Substitutions in an antibody Fv designed against a MarR family regulator

The target is a bacterial transcriptional regulator of the MarR family.

Target sequence: MKKKFQELNFDFYIRGIGHSMRYANDQGLAGYNITNQQARLLGEIYDRLESNVEISRRILSKAMRLSGPSVTSLLNGLEKNGFIIRHTGNEDGRTMQIEITSKAMKFIDETNDIFTGTEEKLLCDFTEEEKEIFLELLKKAYKNIT

Starting Fv, numbered sequentially along each chain: VH: DVQLQESGPSLVKPSQTLSLTCSVTGDSRKSYRWSWIRKFPGNRLEYMGFVLYNGIINYNPSLKSRISITRDTSKNQYYLDLNSVTTEDTATYYCANNRGYYWGQGTLVTVSA VL: DIVLTQSPATLSVTPGNSVSLSCRASQSIDELLHWYQQKSHESPRLLIKYADELQSGIPSRFSGSGSGTDFTLSINSVETEDFGMYFCQQLKSGLTTFGGGTKLEIK

All structures and changes in binding described here are computed predictions, not measurements.

The first design makes the substitution light G94T in CDR-L3, where the glycine only grazes target E50. Predicted affinity is higher than for the starting Fv, and this design becomes the reference. The threonine packs against target E50, heavy L52 shifts its contact from target D47 to E50, and heavy I56 reaches target S51. The added side chain probably helps to enclose the glutamate between the two chains.

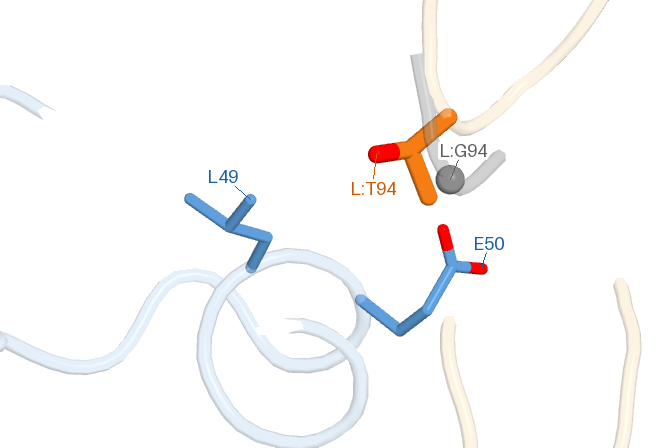
Light G94T beside target L49 and E50, with the old side chain in gray, the new one in orange and target residues in blue. The close-ups each come from a single predicted structure, whose polar contacts are dashed; the text counts only contacts that most of the models share.

The second design introduces heavy I56V in CDR-H2, where the isoleucine rests on target D47 and S51. It ranks worse, and the reference stands. Valine keeps the contact with target S51 but not with D47, so the missing methyl group may cost some packing in this setting.

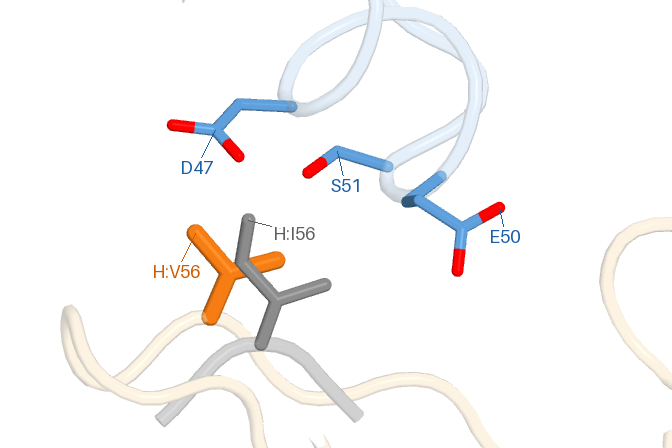
Heavy I56V with target D47, E50 and S51.

Light E31K reverses the charge of a CDR-L1 residue that hydrogen bonds to target S102. Computed binding goes up, and the substitution joins light G94T in the reference. The lysine itself hardly meets target S102. Instead, light D30 now bonds to both the side chain and backbone of that serine and no longer lies close to the like charge of target E99, while light Y50 gains a bond to the backbone of target M105. The benefit therefore seems indirect: removing one of two adjacent acids may let the other settle into a better position.

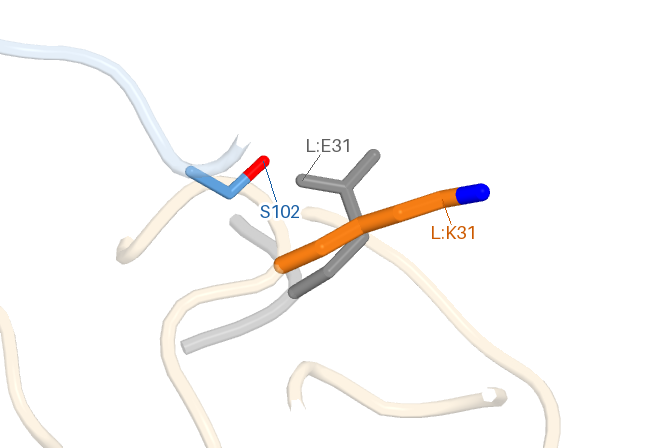
Light E31K beside target S102.

The fourth design applies heavy I56V to this updated reference, in which the isoleucine still touches target D47 and S51. Here the substitution is predicted to be neutral, and it is not kept. Valine again retains only target S51, while heavy F50 loses its packing on target E50 and heavy N54 its bond to target D47. The contacts do not explain why the same substitution fares differently in the two backgrounds.

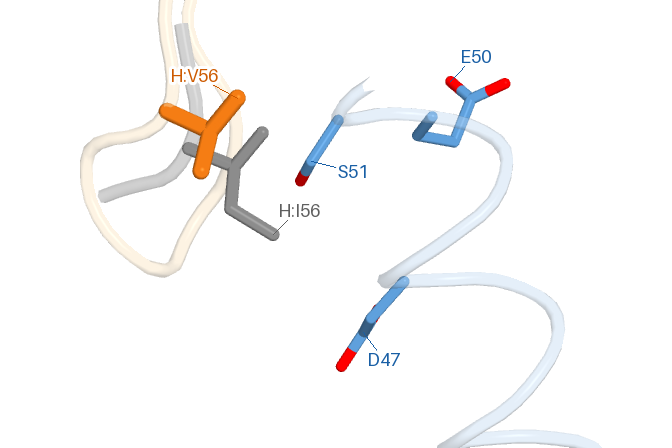
Heavy I56V near target D47, E50 and S51.

Heavy L52Q puts a polar amide in place of the CDR-H2 leucine that lies against target E50. The design is predicted to bind more weakly and is set aside. Glutamine makes only glancing contact with target Y46 and D47. New hydrogen bonds form from heavy Y32 and R33 to target Y46 and from light T94 to target E50, but heavy Y53 loses its bond to target D47, and packing is lost between heavy Y32 and target I108 and between light Y50 and target D109. The added polar contacts apparently do not repay the looser fit.

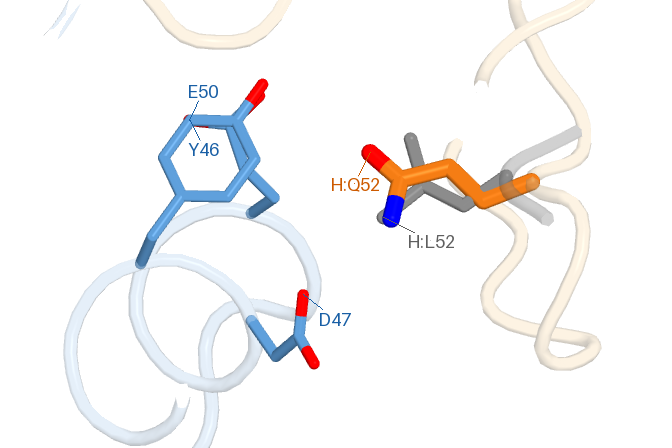
Heavy L52Q among target Y46, D47 and E50.

Next along the loop, heavy Y53G removes a tyrosine that hydrogen bonds to target D47. Predicted affinity is about the same, and the reference keeps its tyrosine. Glycine has no lasting contact with the target, while heavy I56 gains packing on target E50. The lost bond may be dispensable because heavy N54 also bonds to target D47.

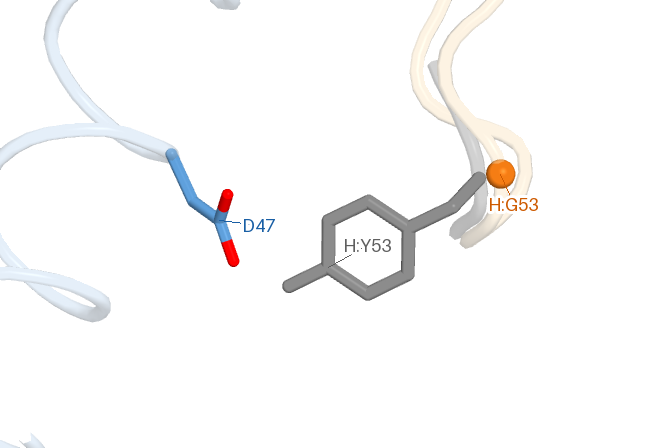
Heavy Y53G beside target D47.

In CDR-L2, light Y50F takes the hydroxyl from a tyrosine that lies across target M105, K106 and D109 and hydrogen bonds to D109 and the M105 backbone. The design ranks level with the reference, which is retained. Phenylalanine stays on target M105 and K106 but gives up both bonds and the packing on D109. Elsewhere, light L91 reaches target M105 and heavy Y32 bonds to target Y46, while heavy F50 and I56 lose contact with target E50 and D47, respectively. The ring probably supplies most of what this position contributes.

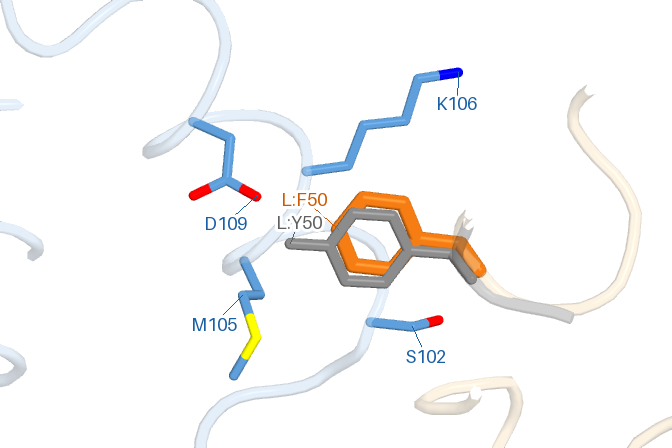
Light Y50F with target S102, M105, K106 and D109.

Heavy N58F places an aromatic ring in CDR-H2, where asparagine hydrogen bonds to the backbone of target E50. Computed binding goes down sharply, and the asparagine stays. Phenylalanine merely brushes target E50, and heavy R99 in CDR-H3 loses its bond to target Y46. The ring cannot replace the amide as a partner for the backbone, and its bulk may also disturb the neighboring contacts.

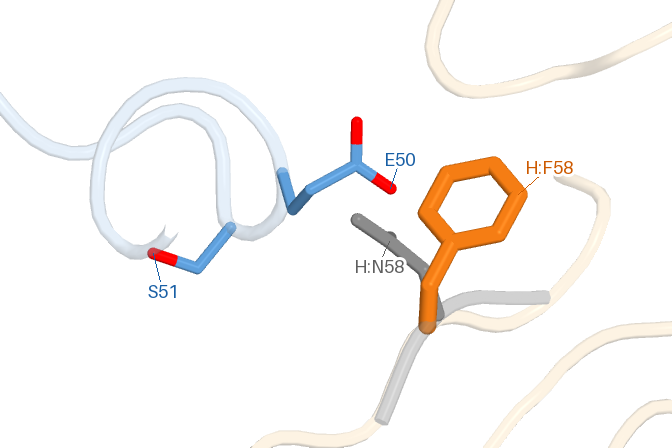
Heavy N58F beside target E50 and S51.

Heavy I56T exchanges the isoleucine on target D47 and S51 for a smaller, polar side chain that is also branched. Computed binding is essentially unchanged, as is the reference. Like valine, threonine holds only target S51, and heavy N54 loses its bond to target D47. Taken with the valine designs, this suggests that the position tolerates smaller residues in the present background but gains nothing from them.

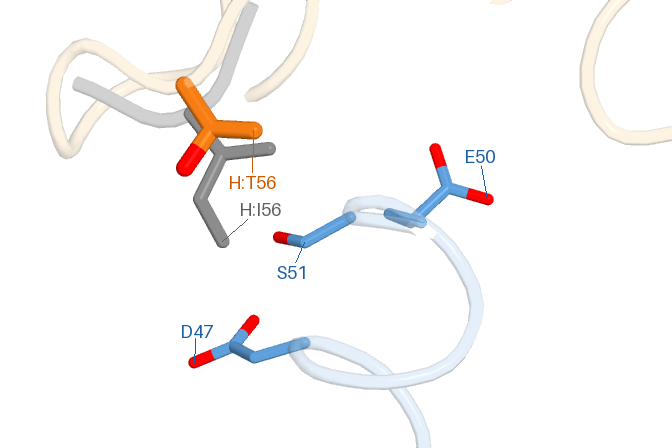
Heavy I56T with target D47, E50 and S51.

The tenth design carries light D30G, removing the CDR-L1 aspartate that bonds to the side chain and backbone of target S102. The substitution is predicted to be deleterious and is not adopted. Glycine makes no stable contact, and light Y50 trades its bond to the target M105 backbone for packing on S102. This supports the inference that the aspartate anchors the loop and accounts for part of the gain from light E31K.

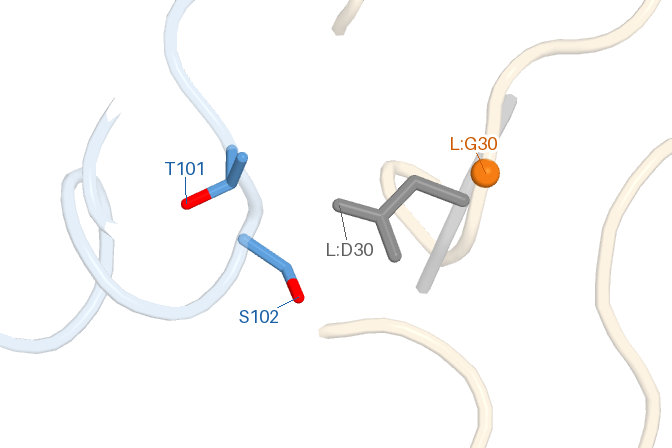
Light D30G beside target T101 and S102.

Heavy K30Y alters a CDR-H1 lysine that packs and forms a salt bridge with target D113, bonds to the backbone of target E110, and bonds through its own backbone to target N112. Predicted affinity is far lower, so the lysine is retained. Tyrosine lies against target E110 and D113 but makes none of the polar interactions. Packing alone seems a poor replacement for a positive charge at this acidic stretch of helix.

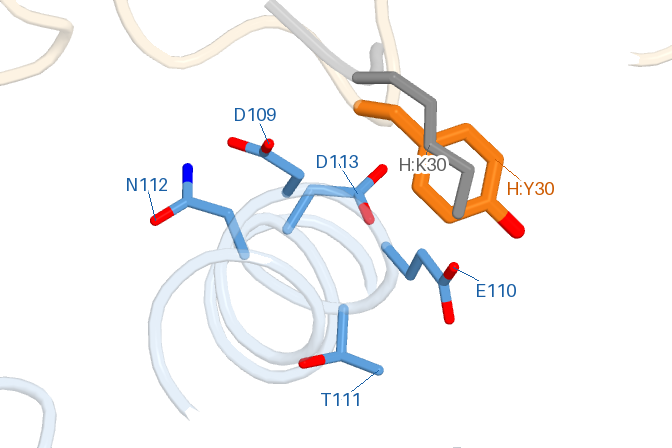
Heavy K30Y along target D109, E110, T111, N112 and D113.

Light L95Q changes a CDR-L3 leucine that has no persistent contact with the target. The design is predicted to bind about as tightly as the reference and does not replace it. Glutamine is equally uninvolved in the interface, which probably explains the indifference.

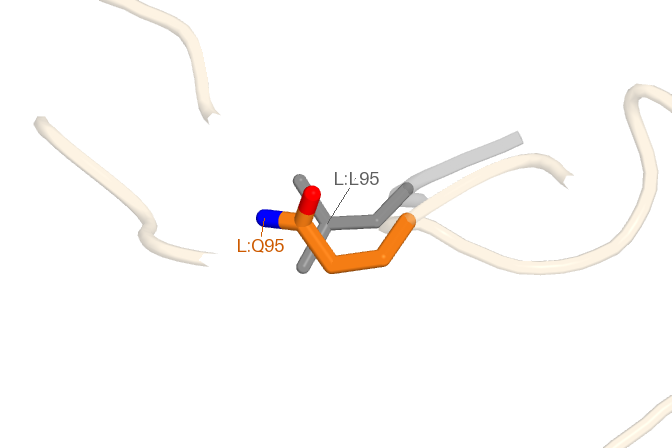
Light L95Q, with no target residue near enough to be drawn.

Heavy K30N puts a short, neutral amide in place of the lysine that engages target E110, N112 and D113. This design ranks worse and is not carried forward. Asparagine touches target D113 and bonds to its backbone, and heavy R29 gains contacts with target N112, D113 and T116. However, the salt bridge is gone, as is the packing of heavy F50 on target E50 and of heavy I56 on target D47. The new polar contacts may soften the loss relative to tyrosine, but both variants point to a preference for the long, charged lysine.

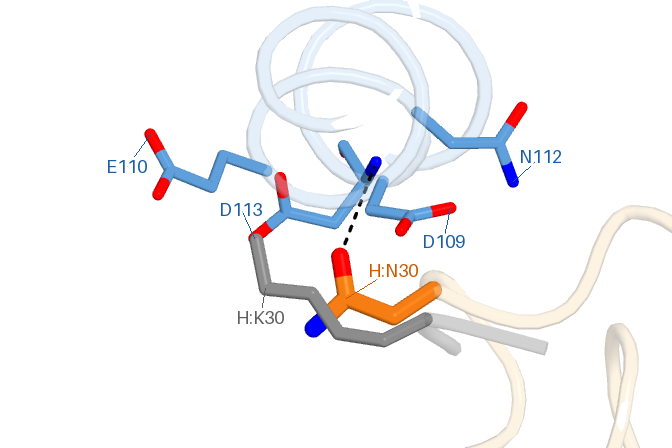
Heavy K30N with target D109, E110, N112 and D113.

Light K31Y introduces a ring where the CDR-L1 lysine only skims target S102. The design is predicted to bind much more weakly, and the reference holds. Tyrosine packs against target S102 and bonds to the backbone of target K103, while light D30 gains packing on S102 but loses its bond to that backbone. Farther away, heavy R29 gains a salt bridge with target E120, heavy K30 loses its bond to target E110, and heavy Y32 leaves target I108. The ring may make its own contacts at the expense of more valuable ones in both chains.

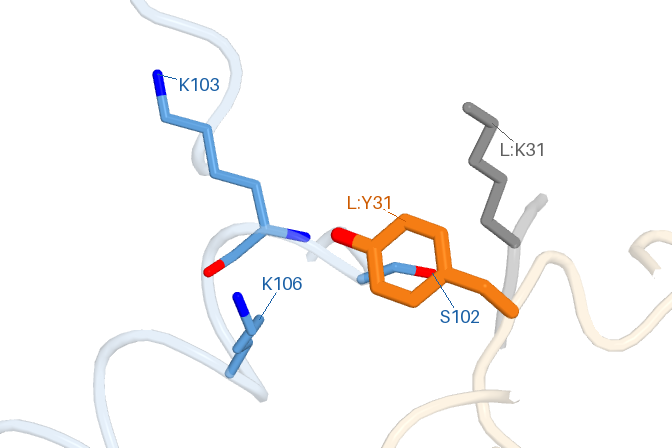
Light K31Y near target S102, K103 and K106.

Light E53H replaces a CDR-L2 glutamate that forms a salt bridge with target K106 and sits near the like charge of target E110. Computed binding goes down, and the glutamate is kept. Histidine only packs against target K106, and in the heavy chain F50 loses contact with target E50, while heavy N54 and I56 lose target D47. The salt bridge is probably worth more than any relief from repulsion.

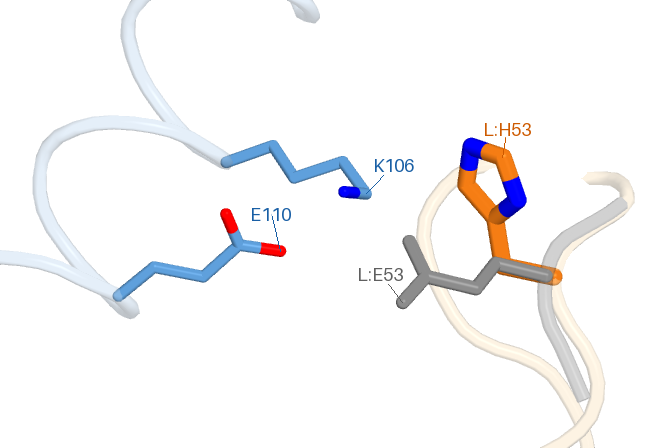
Light E53H beside target K106 and E110.

The best design overall is the third, which combines light G94T and light E31K. It ranks better than the starting Fv, and its interface is predicted with moderate confidence.

Final sequence: VH: DVQLQESGPSLVKPSQTLSLTCSVTGDSRKSYRWSWIRKFPGNRLEYMGFVLYNGIINYNPSLKSRISITRDTSKNQYYLDLNSVTTEDTATYYCANNRGYYWGQGTLVTVSA VL: DIVLTQSPATLSVTPGNSVSLSCRASQSIDKLLHWYQQKSHESPRLLIKYADELQSGIPSRFSGSGSGTDFTLSINSVETEDFGMYFCQQLKSTLTTFGGGTKLEIK

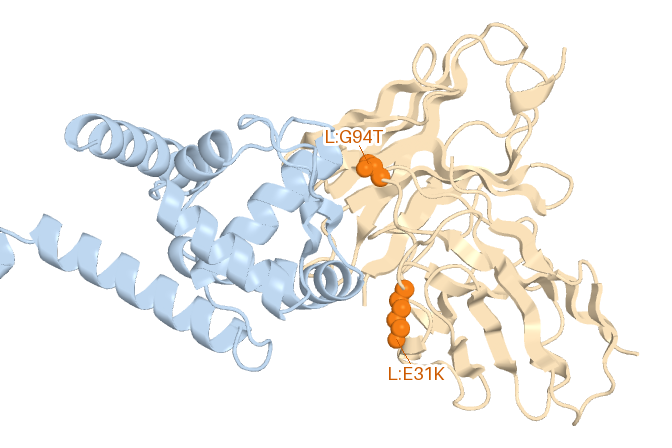
The final complex, with the target in pale blue, the Fv in pale orange and the side chains that differ from the start as orange spheres.

Against this target, the predictions favor matched charges and well placed hydrogen bonds: lysine at heavy 30 for target D113, glutamate at light 53 for target K106, aspartate at light 30 for target S102, and asparagine at heavy 58 for the backbone of target E50. They also favor close packing around target E50 from leucine at heavy 52 and threonine at light 94, and prefer lysine to glutamate or tyrosine at light 31. Heavy Y32, R33, R99 and Y101 and light K92 also contact the target, but their importance is untested. There is more latitude at heavy 53, at light 95, in the hydroxyl of light Y50 and, depending on the background, at heavy 56. The changes to avoid are those that remove the favored charges, bonds or packing, above all aromatic rings at heavy 30, heavy 58 and light 31, which bring the largest predicted losses.